User: What surface does this minibinder cover on MobB, the molybdopterin guanine dinucleotide biosynthesis accessory protein from Bradyrhizobium?
Target: MKVIGLAGWSGAGKTTLLTRLIPHFNAQGLRVSVIKHAHHQFDVDVPGKDSWRHREAGAAEVLVASSNRWALMHELRGAAEPRLPELLGKLSAVDLVVVEGFKREPHRKIEVFRGANGKPLLFPDDPGIAGIVADVAVDTRLPTVHLDDIPAAAALLLRAAMPVEEAVAKSAAMR
Starting binder: GWVMIFNFADAWSEEFEKELDEILEDFDKTDGSEEALKKLQKDLEELFEKYFGPGVTVEVASSSALLAEFLQ

Predicted structure:
């Protein structure tokens, strides 16, 4: 089992790219899972609540299940975020795990960048970024492929992906 | 914020993610009451049925017990 992150600003095209990559990975016989941490705006206090009610009230755990599909979603309401190794340990054996979020975890990531989004590149400040998928030329020594070149983007993600055991070991060493 | 694990990625789309985010944001604006949890469950049932078809079960709890039981 290997793990790779997607990094990029909202509007950079991460979801569009992922939806195009997944059929490509499936055609190669790869099973794919997704781990996602939602945006900070979901951690904002609800008006009229105090901190003790925020941590206790409004927490929820959701299980979605059907035949061969399941999802677990947990609203933490400011409680401690689980570490990526804990979440990776809950998955059934799959070939590739795509991670969105968990910026402080040491897994390798591919930055998704769209010039028209008007946001700065992340790779200068994030040493975990090992390549870029973009719609414009990017001044970097990192591997770069075009957003529309799905075979090349898939190959870049698979090349940069790391064994889950390596990601777990690096995460444990950061303690 | 929300931490999410999906063992699947087929039929993932921008429309699905946007609608999911709206449902989760609406819940985050609540106090997490029984009424809010029931609404969350109903909204997620409709969403997952829309994108993944019938036969979806959604369970909602105010505790972490669901994860431990499902994965054992």
């Amino acid at each position: 089992m290997k793990v790779i992150g997607l990094a990029g600003w909202s509007g950079a095209g991460k979801t569009t790219l992922l939806t195009r990559l997944i059929p490509h990975f499936n055609a190669q016989g790869l099973r794919v899972s997704v781990i996602k941490h939602a945006h900070h705006q979901f951690d904002v206090d609800v008006p009229g609540k105090d901190s003790w009610r925020h941590r206790e009230a409004g927490a929820a755990e959701v299980l979605v299940a059907s035949s061969n599909r399941w999802a677990l979603m947990h609203e933490l309401r400011g409680a401690a975020e689980p570490r990526l190794p804990e979440l990776l340990g809950k998955l059934s054996a799959v070939d590739l795990v795509v991670v969105e979020g968990f910026k402080r975890e040491p897994h390798r990531k591919i930055e998704v960048f769209r010039g028209a989004n008007g946001k700065p590149l992340l790779f200068p400040d994030d040493p975990g970024i090992a390549g870029i998928v973009a719609d414009v030329a990017v001044d970097t020594r990192l591997p770069t492929v075009h957003l529309d070149d799905i075979p090349a983007a898939a190959a870049l993600l698979l090349r940069a992906a790391m064994p889950v055991e390596e990601a777990v070991a690096k995460s444990a060493a950061m303690r | 914020g929300w931490v999410m694990i999906f063992n699947f990625a087929d039929a993932w789309s921008e429309e699905f993610e946007k609608e999911l985010d709206e449902i989760l944001e609406d819940f985050d604006k609540t106090d997490g009451s029984e009424e809010a949890l029931k609404k969350l469950q109903k909204d997620l049932e409709e969403l997952f049925e829309k994108y993944f078809g019938p036969g979806v079960t959604v369970e909602v709890a105010s505790s972490s017990a669901l994860l431990a039981e499902f994965l054992q």

Model: It covers several target strands and the neighboring helices and loops. Binder residues 2–6 pair with the target strands around Lys36 and Leu72, and residues 57–61 pair with the one around Leu63. All structures and outcomes here are computed, not measured.

User: The first candidate makes the binder mutations Gly1→Ser, Glu59→Ala and Leu67→Trp. Gly1 bonds through its backbone to target Glu75 and Leu76, Glu59 pairs with Leu63, and Leu67 packs against Leu72 and Lys90. What happens?

Model: The modelled interface improves, making this the parent. Ser1 hydrogen-bonds to target His37 and Asp43, Ala59 keeps the backbone pairing, and Trp67 spreads over Glu61, Leu72, His74 and Leu87. The added hydroxyl and broad ring may both contribute.

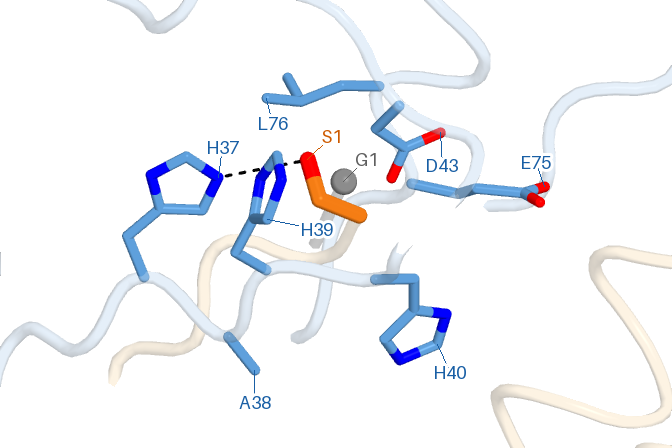
Gly1→Ser near target His37, Asp43 and Leu76, with the old side chain gray, the new one orange and target residues blue. Dashes in these pictures mark polar contacts in a single prediction; some don't hold up in repeat predictions, and the text doesn't count them.

User: What about Leu24→Asn with Ala59→Tyr? Leu24 grazes target Met73, and Ala59 pairs with Leu63.

Model: This is predicted to bind far worse, with no reliable placement on the target. Asparagine might destabilize the binder's helix, or tyrosine might crowd the strand pairing.

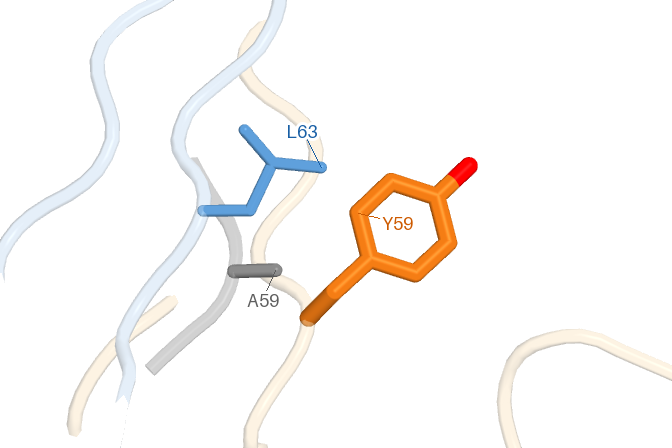
Ala59→Tyr beside target Leu63.

User: Take Ile5→Lys, Phe6→Tyr, Phe48→Lys and Val60→Lys. On the target, Ile5 touches Ile35, Trp70 and Leu91; Phe6, Val34 and Ala71; Phe48, Val64 and Met73; and Val60, Val62.

Model: The set is computed to be highly unfavorable, and the binding arrangement becomes uncertain. Burying three lysines against nonpolar surfaces is probably costly.

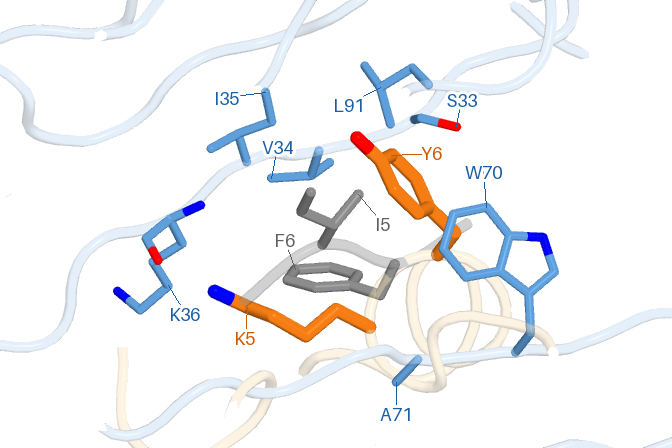
Ile5→Lys and Phe6→Tyr, laid onto the parent's pose, near target Val34, Ile35 and Trp70.

User: And Phe8→Tyr, Trp67→Leu and Leu71→Phe? Phe8 rests on target Arg69, Trp70 and Ala71, Trp67 covers the patch around His74, and Leu71 meets Leu72 and Lys90.

Model: The modelled interaction gets weaker. Tyr8 shifts toward target Arg31 and Val94, Leu67 lacks the His74 and Leu87 contacts, and Phe71 only brushes Trp70. Reduced packing by the binder's last helix is a plausible cause.

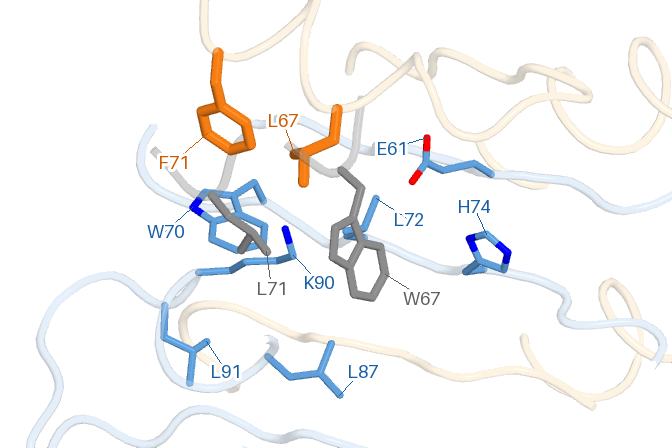
Trp67→Leu and Leu71→Phe near target Trp70, Leu72 and His74.

User: How do Ile5→Val, Leu24→Ile, Ser63→Lys and Ser64→Phe fare? Ile5 sits against target Ile35, Trp70 and Leu91, Leu24 skims Met73, and both serines skim Glu61.

Model: They are expected to hurt badly, and no dependable pose emerges. Valine may underfill its site, or the bulkier loop residues may not fit.

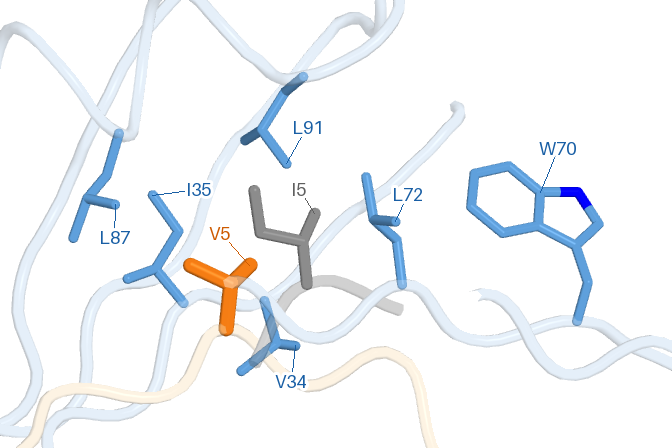
Ile5→Val among target Ile35, Trp70 and Leu91.

User: Consider Phe6→Gln, Leu24→Pro and Leu71→Val. Phe6 lies on target Val34 and Ala71, Leu24 just reaches Met73, and Leu71 contacts Leu72 and Lys90.

Model: The modelled interface deteriorates sharply, leaving the binder's position unresolved. Glutamine gives up aromatic packing, and proline likely disrupts the helix.

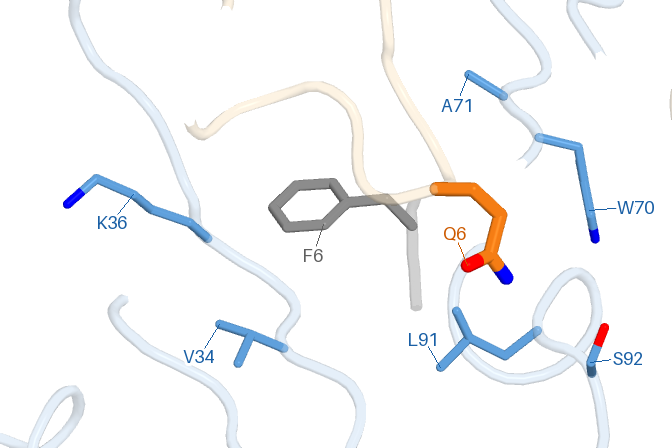
Phe6→Gln near target Val34 and Ala71.

User: What of Glu17→Trp, Leu40→Met and Leu71→Ile? Glu17 hydrogen-bonds to target Thr15 and forms a salt bridge with Lys36. Leu40 grazes Ala60 and Val62, while Leu71 meets Leu72 and Lys90.

Model: Predicted binding is much worse, with no trustworthy pose. Tryptophan cannot replace the salt bridge, which may be part of the reason.

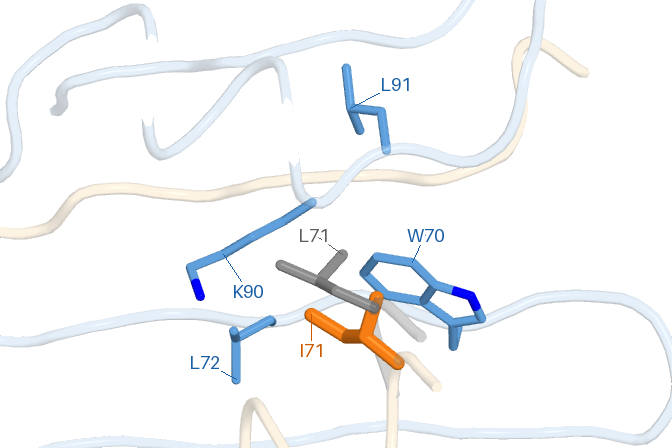
Leu71→Ile near target Leu72 and Lys90.

User: Another candidate has Phe8→Met, Ala9→Gly, Ser13→Arg and Asp28→Pro. Phe8 covers target Arg69 through Ala71, Ala9 touches Ile22, Ser13 brushes Thr19, and Asp28 bonds to His40 and Arg77. What follows?

Model: These are computed to be strongly unfavorable, and the complex cannot be modelled with confidence. Glycine may loosen the binder's loop, while proline may distort the end of its first helix.

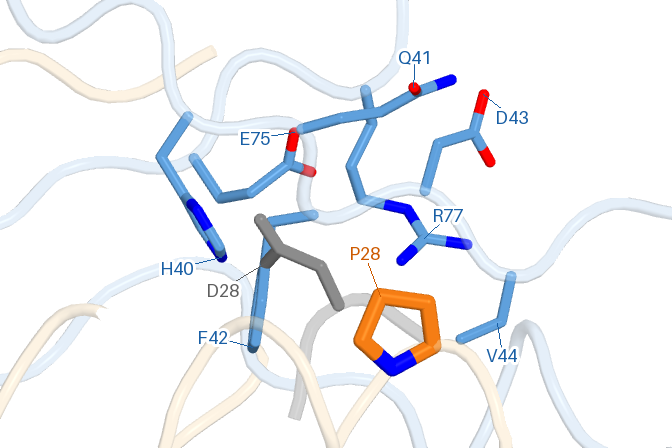
Asp28→Pro near target His40 and Arg77.

User: And Ala9→Pro, Ser13→Thr, Ser63→Ala and Ala65→Ser? Ala9 touches target Ile22, Ser13 and Ser63 lightly meet Thr19 and Glu61 respectively, and Ala65 has no lasting contact.

Model: The modelled interaction gets much stronger, and this becomes the parent. Pro9 nestles among target Leu18, Ile22, Val32 and Val34, and Ala63 forms a backbone hydrogen bond with target Ala59. Thr13 and Ser65 make only glancing contacts. Filling a hydrophobic pocket and extending the strand pairing could both explain the gain.

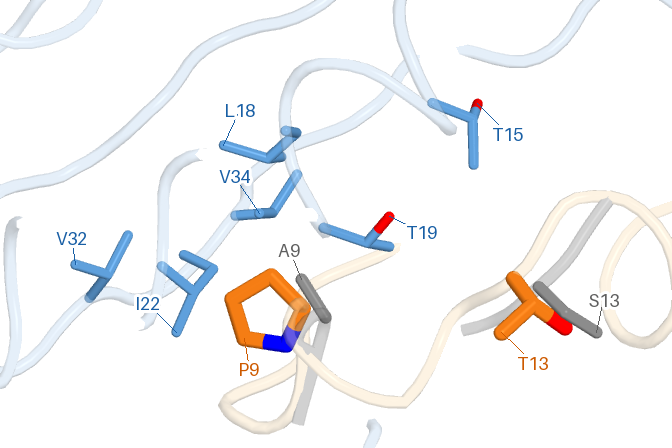
Ala9→Pro and Ser13→Thr near target Leu18, Thr19, Ile22 and Val34.

User: What do Ser1→Gly, Thr13→Ser and Trp67→Pro do? Ser1 bonds to target His37, Asp43 and Leu76, Thr13 skims Thr15 and Thr19, and Trp67 packs against Glu61, Leu72 and His74.

Model: They are expected to hurt greatly, with no convincing pose left. Losing the hydroxyl at position 1 and the large ring at 67 probably weakens two separate patches.

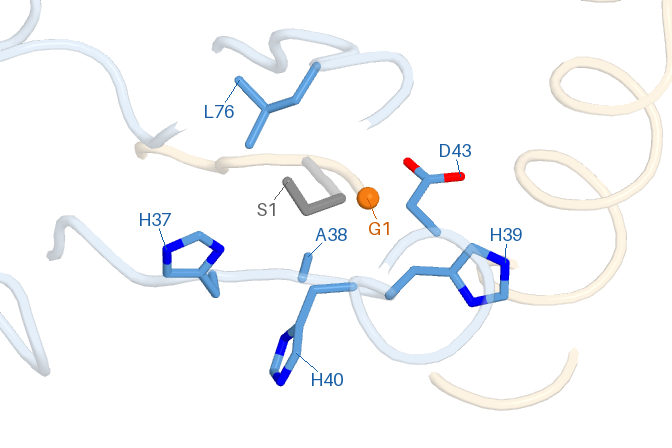
Ser1→Gly near target His37 and Asp43.

User: How about Val3→Ile with Ser62→Pro? Val3 is surrounded by target His37, Leu76, Pro82 and Phe102, and Ser62 grazes target Ala59.

Model: The pair is predicted to bind better and is carried forward. Ile3 keeps the same neighbors, and Pro62 only brushes target Ala59 and Glu61. The contacts explain little, though a snugger fit or a stiffer backbone is possible.

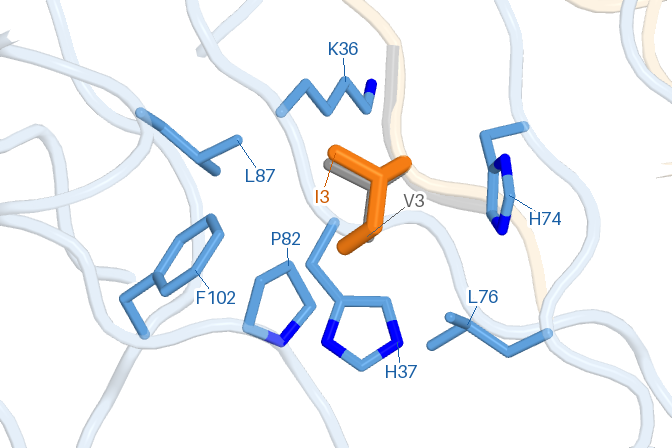
Val3→Ile among target His37, Leu76, Pro82 and Phe102.

User: Take Asp28→Tyr, Gly55→Asp and Val56→Ile. Asp28 hydrogen-bonds to target His40 but sits near the like-charged Glu75. Gly55 and Val56 skim the target around Ala65 and Ser66.

Model: The modelled interface deteriorates greatly. Tyr28 packs against target His40, Arg55 and Arg77 and bonds to Asp43, while Asp55 and Ile56 remain peripheral. The contacts give no clear cause, though the binder's loop may need glycine's flexibility.

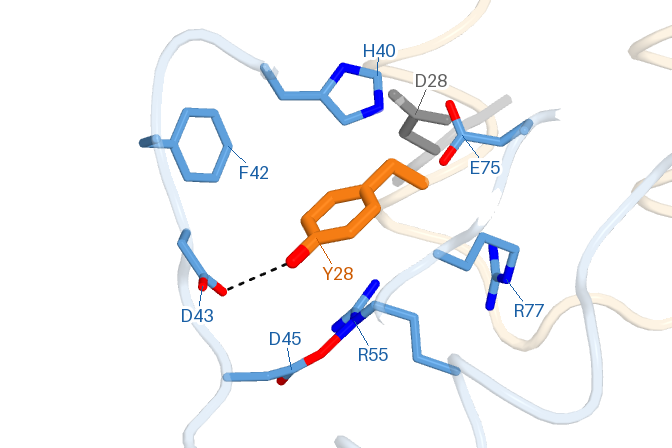
Asp28→Tyr near target His40, Asp43, Arg55 and Arg77.

User: What if Asp28→Tyr comes with Thr57→Ile and Ser64→Gly? Asp28 bonds to target His40, Thr57 pairs with Ala65, and Ser64 grazes Glu61 and His74.

Model: That is computed to be unfavorable. Tyr28 rests on target His40, Val44, Arg55 and Arg77, Ile57 keeps the pairing, and Gly64 bonds to Glu61. Binder Ser1 loses packing against target His39 and Asp43, perhaps offsetting those additions.

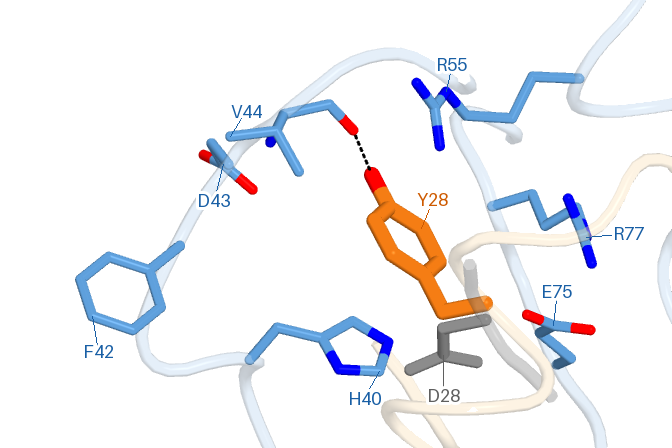
Asp28→Tyr near target His40, Val44, Arg55 and Arg77.

User: And Asn7→Ser, Asp28→Tyr and Glu34→Pro? Asn7 bonds to the backbone of target Asn68 and Trp70 and packs against Arg69. Asp28 bonds to His40, and Glu34 has no stable contact.

Model: The modelled interaction gets far weaker. Ser7 retains only target Trp70, Tyr28 bonds to Asp43 and Asp45, and Pro34 stays clear. Binder Pro9 also loses target Leu18 and Val34, suggesting that the shorter serine anchors their loop less well.

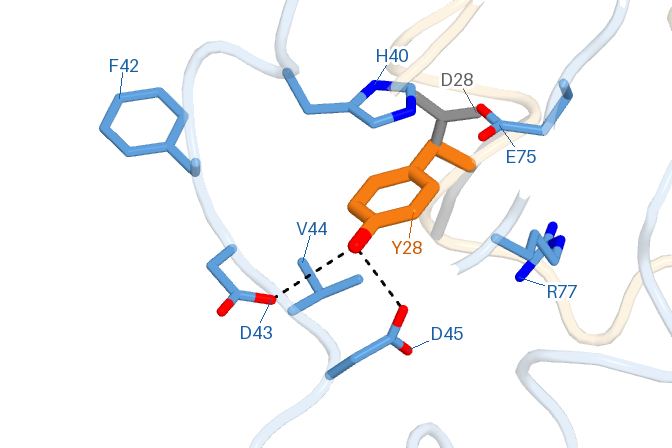
Asp28→Tyr near target His40, Asp43 and Asp45.

User: Consider Ile3→Val, Glu25→Arg, Phe27→Met and Pro62→Met. Ile3 occupies the pocket by target Phe102, Glu25 touches Phe42, Phe27 lies on Ala60 and Glu75, and Pro62 brushes Ala59 and Glu61.

Model: This is predicted to bind much worse, and its placement is uncertain. Valine is tolerated in earlier parents, so suspicion falls more on the charge reversal or the two methionines.

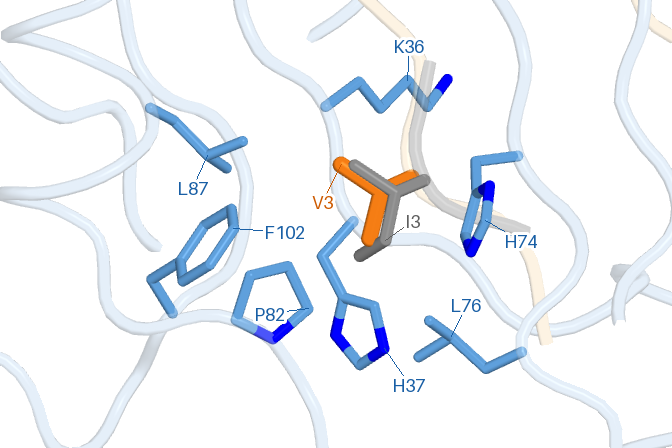
Ile3→Val among target His37, Leu76, Pro82 and Phe102.

User: What about Ser1→Gly, Phe8→Leu, Glu17→Arg and Ala68→Gly? Ser1 bonds to target His37 and Asp43, Phe8 covers Arg69 through Ala71, Glu17 pairs its charge with Lys36, and Ala68 skims Lys90.

Model: The combination is expected to hurt severely. Gly1 keeps only backbone bonds, Leu8 makes faint contacts, and Gly68 has no steady partner. Arg17 puts a positive charge beside target Lys36, likely turning attraction into repulsion.

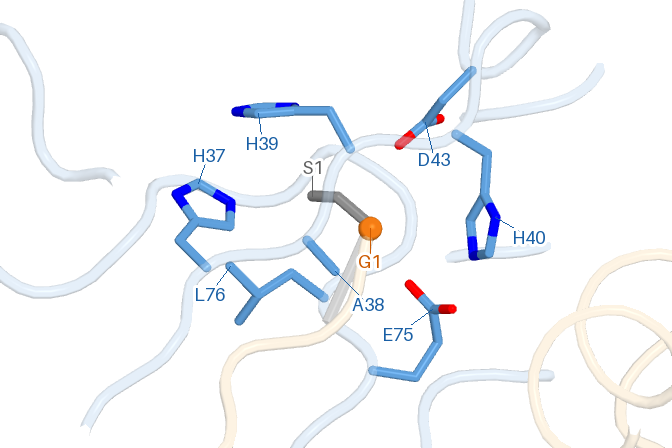
Ser1→Gly near target His37, Asp43 and Glu75.

User: Which design is best overall?

Model: The candidate that adds Val3→Ile and Ser62→Pro has a confidently modelled interface and is predicted to bind far better than the start.
Its sequence: SWIMIFNFPDAWTEEFEKELDEILEDFDKTDGSEEALKKLQKDLEELFEKYFGPGVTVAVAPASSLWAEFLQ

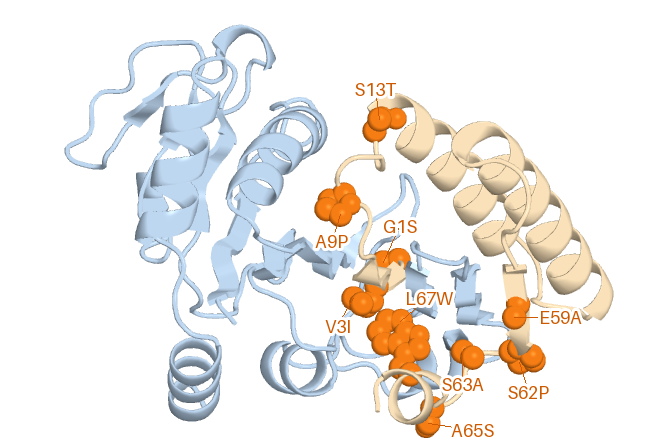
The whole final complex, with the target pale blue, the binder pale orange and side chains that differ from the start as orange spheres.

User: So what does this target want from a binder?

Model: No mutation appears alone, so individual roles are inferred. The predictions favor two backbone-paired binder strands with nonpolar side chains: Ile3 by target Phe102, Ile5 by Ile35, Phe6 by Val34 and Val60 by Val62. They also favor Pro9 in the pocket by target Ile22, a small Ala63 extending the pairing, and broad packing from Phe8 and Trp67. The preferred polar anchors are Ser1 at target His37 and Asp43, Asn7 at the Trp70 backbone, and Glu17 opposite Lys36.

They argue against charges on the nonpolar patches, a positive residue facing target Lys36, and proline within the binder's helices. Extra contacts alone are not enough, since every candidate with tyrosine at binder position 28 is predicted to bind worse than its parent.